The starting design is a 118-residue nanobody that rests all three of its binding loops, CDR1 to CDR3, on a phytocyanin domain-containing protein from Marchantiales. Every structure here is modelled, so read each effect on binding as a prediction, not a measurement.

Target: MESWRKMSSAVLVVMMFIGFSNAFPYQLFHQDLVVGGDAGWRVGYDYKSWGNEVPVRVGDILEFRYTIGEHTLTLLKSREAFDKCDMSDPVEEYEDGDTRIELTKPGWMYFVDAYGDHCDIGVKMAIKVAP

Starting binder: EVQLQASGGGLVQPGGSLRLSCAASGITGTIFRSSWYRQAPGKQREVVATIGRKGRTSYQDSVEGRFTISRDMAKNTVYLQMNSLKPEDTAVYFCNADIRRRRIDSYWGQGTQVTVSS

Numbering runs sequentially along each chain, without an antibody scheme. In the binder's CDR1, Phe32 lies against the target's Thr72, Glu93 and Glu95. The binder's Lys54 forms a salt bridge with target Glu92, while its Arg53 and Arg100 pair with target Glu93. Its Arg33 and Asp98 both hydrogen-bond to target Tyr115. CDR3 also makes backbone-to-backbone hydrogen bonds, from Arg102 to target Met87 and from Ile104 to target Ala114 and Gly116.

## Trial 1: Positions 32, 52 and 103

The binder with histidine in place of Phe32, lysine in place of Gly52 and valine in place of Arg103 is predicted to bind less avidly than the starting design. It has no reliable modelled placement, so its contacts are unknown. Phe32's packing, the space between Gly52 and target Glu95, or Arg103's contact with target Gly116 could each be disturbed.

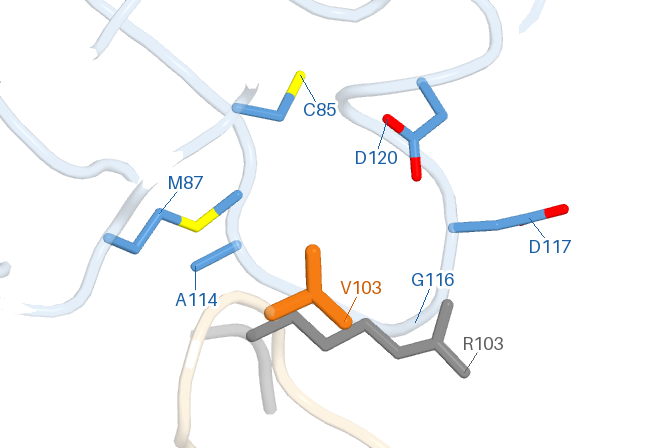
Valine in place of Arg103 near target Met87, Gly116 and Asp120, with the old side chain gray, the new one orange and target residues blue. Throughout, dashed lines are the polar contacts of just the one model drawn; only those that persist from model to model count as bonds in the text.

## Trial 2: Position 98

With alanine in place of Asp98, the design is expected to prove an inferior binder. Aspartate both hydrogen-bonds to target Tyr115 and rests against it. The variant cannot be placed with confidence, but a methyl group cannot make that bond, which may explain the loss.

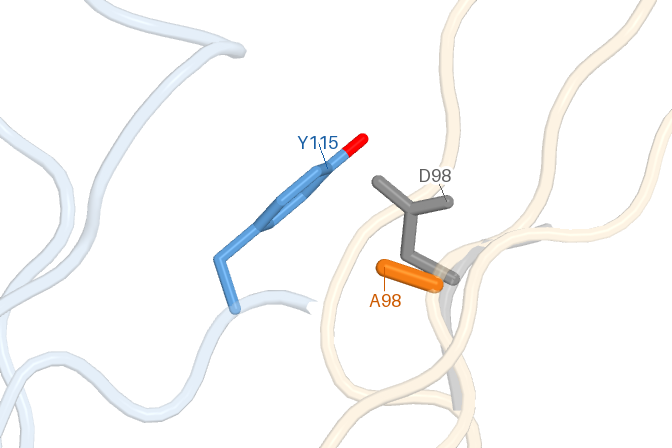
Alanine in place of Asp98, beside target Tyr115.

## Trial 3: Positions 58, 102 and 106

The variant with asparagine in place of Ser58, proline in place of Arg102 and threonine in place of Ser106 is predicted to bind more avidly than the starting design. It becomes the current lead.

Pro102 nestles against target Met87 and Ser88, replacing arginine's contact with Asp86 and backbone bond to Met87. Next door, the binder's Arg103 now leans on Met87 and hydrogen-bonds to the backbone of target Gly116, while its Arg100 gains a bond to the Met87 backbone. Proline restricts backbone motion and may hold CDR3 in a useful shape. Positions 58 and 106 make no lasting contact, though their contributions cannot be separated out.

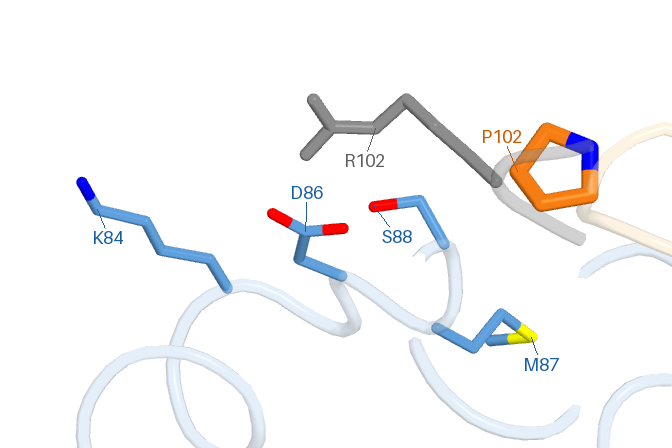
Proline in place of Arg102, near target Asp86, Met87 and Ser88.

## Trial 4: Positions 98, 100 and 104

Once it has glycine in place of Asp98 and tryptophan in place of both Arg100 and Ile104, the binder is predicted to bind far more loosely. No dependable pose emerges. The original residues hold target Tyr115, Glu93 and the Ala114 to Gly116 stretch, so losing two charged groups while adding two bulky rings plausibly upsets several anchors together.

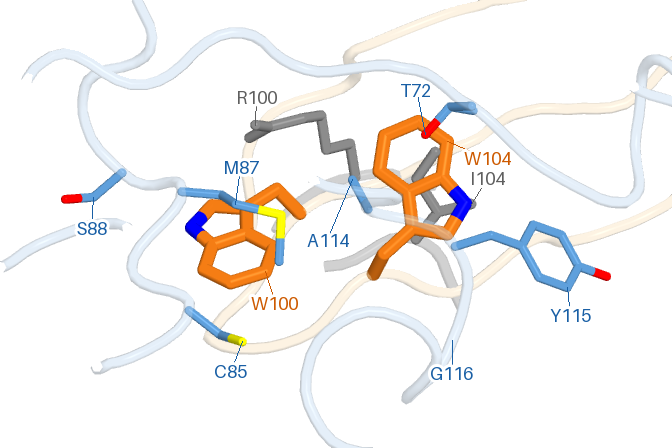
Tryptophan in place of Ile104 and Arg100, near target Met87, Ala114 and Tyr115.

## Trial 5: Position 98

Between the current lead and a variant with leucine in place of Asp98, the better predicted binder is the lead. Leucine touches target Gly69 and gives up both contacts with Tyr115. The binder's Thr106 picks up a hydrogen bond to that tyrosine, and its Arg33 takes over a salt bridge to target Glu95 from Arg53, but apparently neither compensates. Together with the alanine result, this suggests that aspartate's polar end matters.

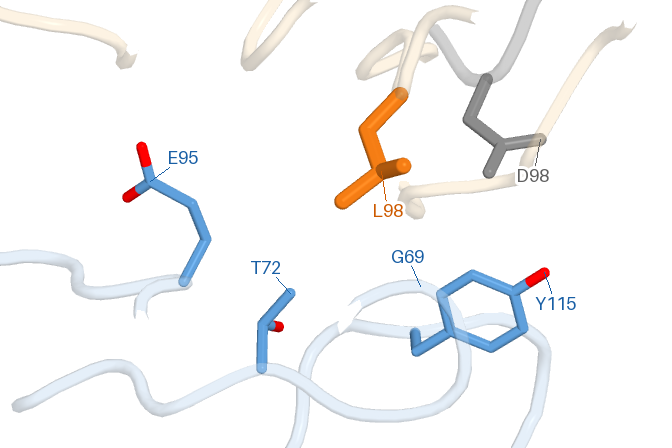
Leucine in place of Asp98, near target Gly69, Thr72, Glu95 and Tyr115.

## Trial 6: Position 53

The binder with serine in place of Arg53 is expected to bind more avidly than the current lead, and the mutation is kept. Arginine's salt bridge to target Glu95 gives way to hydrogen bonds from serine's side chain and backbone. The binder's Arg33 now supplies the salt bridge. Although its Arg100 loses some contact, close hydrogen bonding backed by a neighbouring charge seems to suit this glutamate.

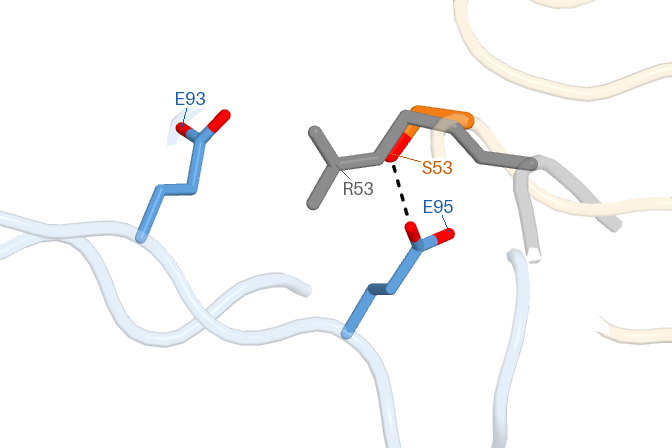
Serine in place of Arg53, beside target Glu93 and Glu95.

## Trial 7: Position 53

With glycine in place of Ser53, the design is predicted to be a weaker binder. The backbone hydrogen bond to target Glu95 survives, but the side-chain bond disappears. Serine therefore seems to contribute through its hydroxyl, beyond simply being small.

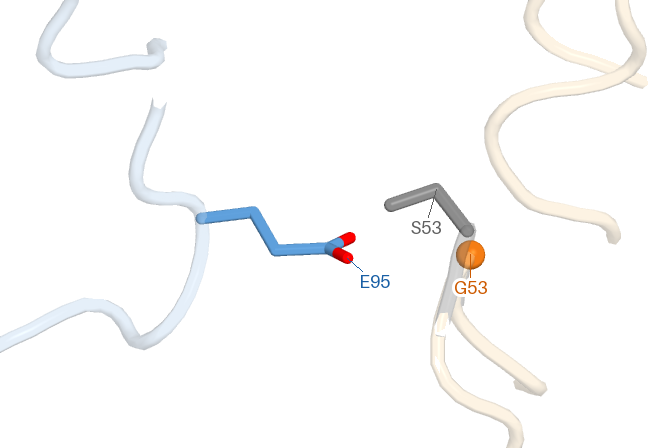
Glycine in place of Ser53, beside target Glu95.

## Trial 8: Position 104

The variant with glutamate in place of Ile104 is expected to bind far less avidly than the current lead. Isoleucine sits against target Ala114 and Tyr115, beside its two backbone hydrogen bonds. The variant's placement is uncertain, but burying a charge against a methyl group and an aromatic ring would probably be costly.

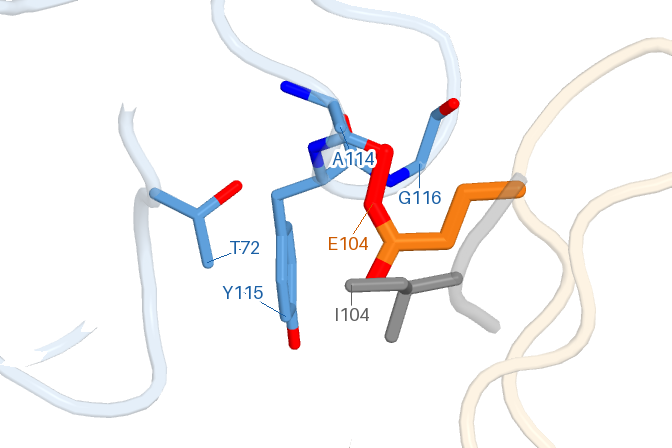
Glutamate in place of Ile104, near target Thr72, Ala114, Tyr115 and Gly116.

## Trial 9: Position 106

Once isoleucine stands in place of Thr106, predicted binding becomes much looser. Threonine only grazes target Tyr115, and the variant yields no trustworthy pose. The contacts do not explain so large a loss.

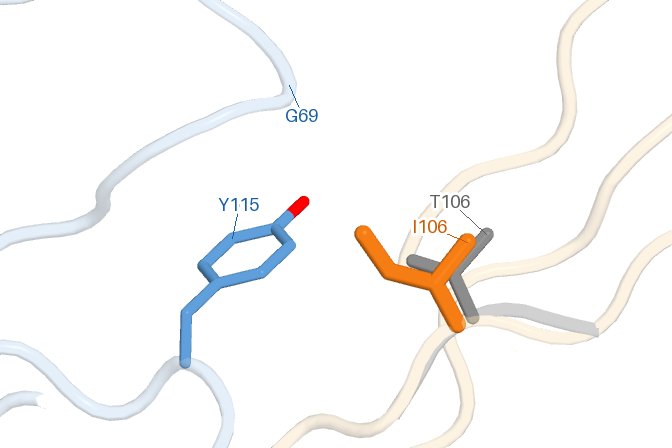
Isoleucine in place of Thr106, near target Gly69 and Tyr115.

## Trial 10: Position 102

Of the current lead and a variant with arginine in place of Pro102, the lead is by far the better predicted binder. The restored arginine merely brushes target Met87 and Ser88, where proline fits closely. This isolates one mutation from trial 3 and shows that proline matters in the current lead, probably through both packing and rigidity.

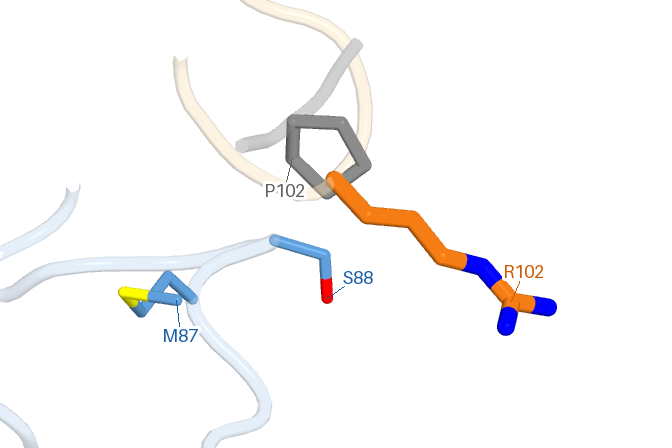
Arginine in place of Pro102, beside target Met87 and Ser88.

## Trial 11: Positions 34 and 56

The binder with methionine in place of Ser34 and threonine in place of Arg56 is predicted to bind far more avidly than the current lead. Both mutations carry forward. Neither position holds a steady contact with the target before or after, although the binder's Arg33 gains a hydrogen bond to the backbone of target Glu95. An indirect effect on loop shape is possible, but the contacts explain little of the gain, and neither mutation can take sole credit.

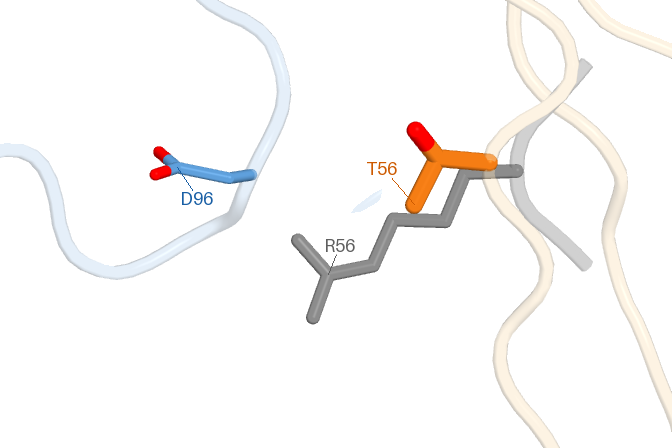
Threonine in place of Arg56, shown with target Asp96.

## Trial 12: Positions 52 and 105

With leucine in place of Gly52 and glutamate in place of Asp105, the design is expected to prove a far inferior binder. Leucine presses on target Glu95, which glycine hardly reaches, and the binder's Arg33 loses both its salt bridge and its hydrogen bond there. Position 105 skims target Gly116 either way. Crowding around Glu95 is a plausible cause, though this pair alone cannot establish it.

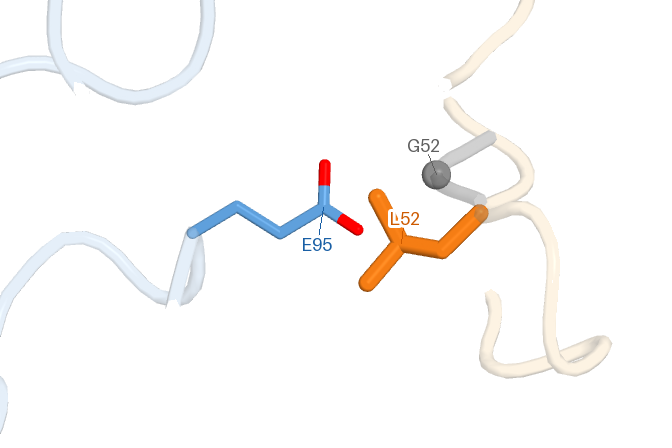
Leucine in place of Gly52, beside target Glu95.

## Trial 13: Positions 98 and 102

The variant with glutamine in place of Asp98 and phenylalanine in place of Pro102 is predicted to bind much less avidly than the current lead. Its position on the target is unresolved. The bond to target Tyr115 and the fit against Met87 and Ser88 are both at risk, and single mutations have already shown each binder position to be sensitive.

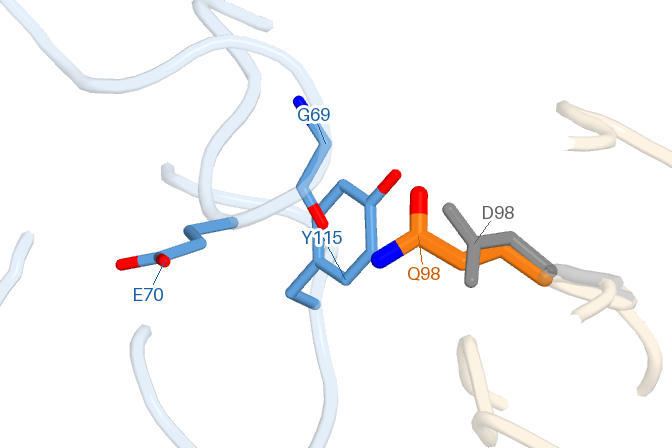
Glutamine in place of Asp98, laid onto the earlier design's pose near target Gly69, Glu70 and Tyr115.

## Trial 14: Positions 52 and 102

Once it carries asparagine in place of Gly52 and glycine in place of Pro102, the binder is expected to bind more loosely. Asparagine gains a hydrogen bond to target Glu95, but the binder's Ser53 loses both of its own, so the new contact appears to displace existing ones. Gly102 keeps only a faint touch on target Met87 and may also slacken the loop.

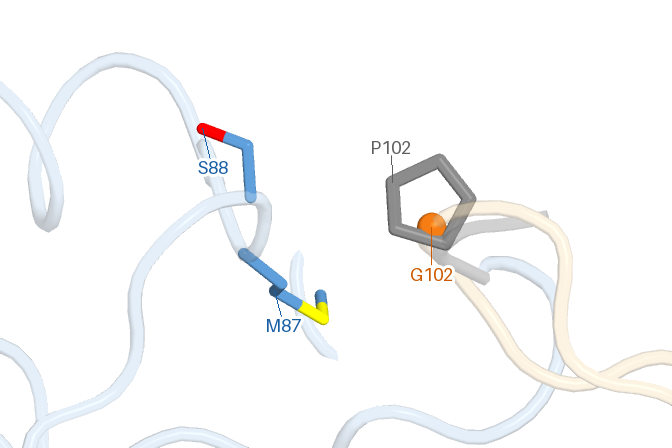
Glycine in place of Pro102, beside target Met87 and Ser88.

## Trial 15: Position 52

Between the current lead and a variant with only leucine in place of Gly52, the lead is the better predicted binder by a wide margin. No reliable pose is found, but leucine alone is evidently enough for a large loss. That supports the idea that there is little room for a side chain beside target Glu95.

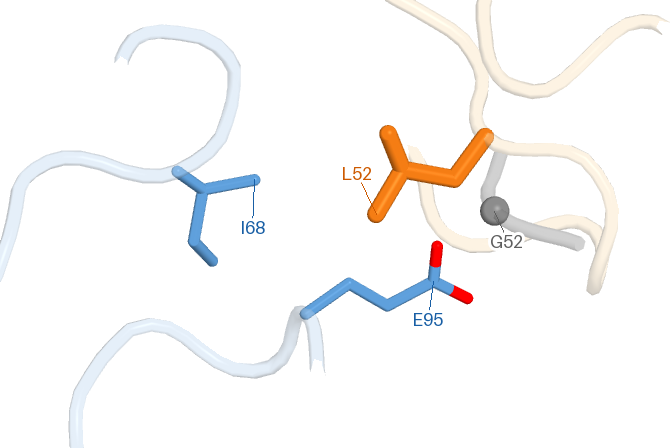
Leucine in place of Gly52, near target Ile68 and Glu95.

## Trial 16: Positions 33, 98 and 100

The binder with threonine in place of Arg33, arginine in place of Asp98 and asparagine in place of Arg100 is predicted to bind far less avidly than the current lead. Its new contacts cannot be read with confidence. The mutations remove the salt-bridge partners of target Glu95 and Glu93 and reverse the charge beside Tyr115, any of which could contribute.

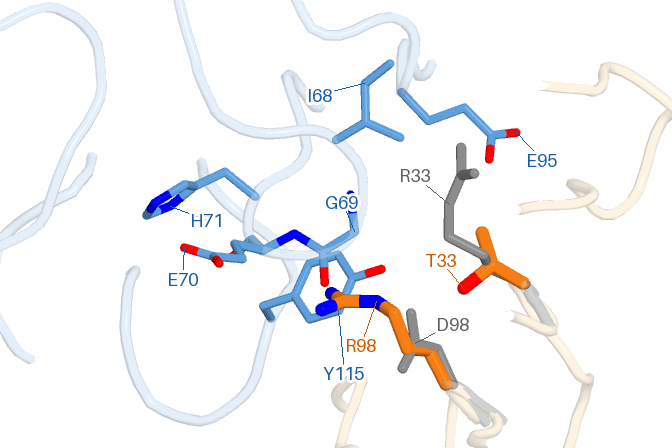
Arginine in place of Asp98 and threonine in place of Arg33, laid onto the earlier design's pose near target Gly69, Glu95 and Tyr115.

## Trial 17: Positions 52, 100 and 104

With proline in place of Gly52, Arg100 and Ile104, the design is expected to be a much poorer binder. It has no convincing placement. Proline lacks both the charge that pairs Arg100 with target Glu93 and the backbone NH that Ile104 can offer the target's Ala114 to Gly116 stretch. Three rigid residues may also distort the loops.

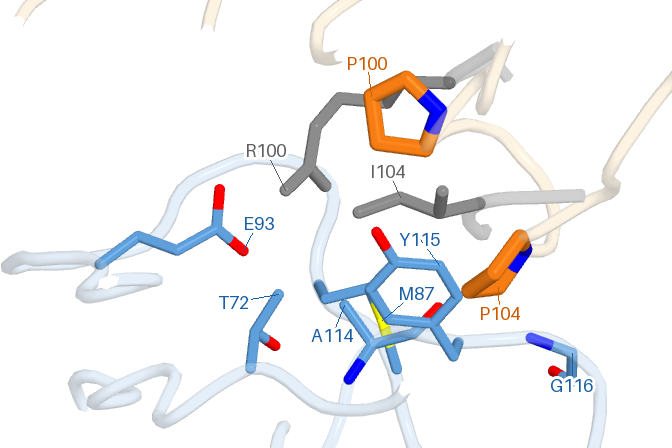
Proline in place of Ile104 and Arg100, laid onto the earlier design's pose near target Glu93, Ala114, Tyr115 and Gly116.

## The resulting design

The best design comes from trial 11 and is predicted to bind far better than the start, with a confidently modelled interface. Its new residues are Met34, Ser53, Thr56, Asn58, Pro102 and Thr106.

Final binder: EVQLQASGGGLVQPGGSLRLSCAASGITGTIFRMSWYRQAPGKQREVVATIGSKGTTNYQDSVEGRFTISRDMAKNTVYLQMNSLKPEDTAVYFCNADIRRPRIDTYWGQGTQVTVSS

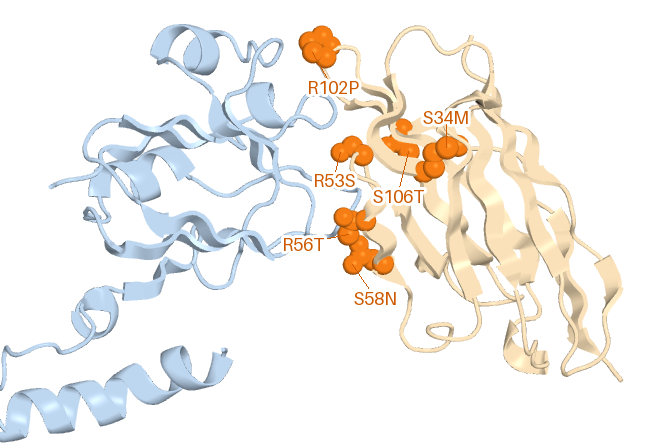
The whole final complex, with the target pale blue, the binder pale orange and side chains that differ from the start as orange spheres.

## What this target wants

Along the target's acidic stretch, the predictions favor well-placed positive charges: binder Lys54 for Glu92, Arg100 for Glu93 and Arg33 for Glu95, with the aromatic Phe32 packed alongside. Close to target Glu95, they prefer glycine at binder position 52 and a small hydrogen-bonding serine at 53.

In CDR3, they favor aspartate at 98 for target Tyr115, proline at 102 against target Met87 and Ser88, and a hydrophobic isoleucine at 104 whose backbone pairs with target Ala114 and Gly116. In the final model, binder Arg103 also forms a salt bridge with target Asp120, and binder Asn58 rests on target Ile68. The binder's Thr106 and the pair Met34 and Thr56 are worth keeping, though direct contacts do not show why.

The predictions argue against adding bulk at binder position 52, putting a nonpolar residue at 98, replacing the proline at 102, placing a negative charge at 104 or using isoleucine at 106.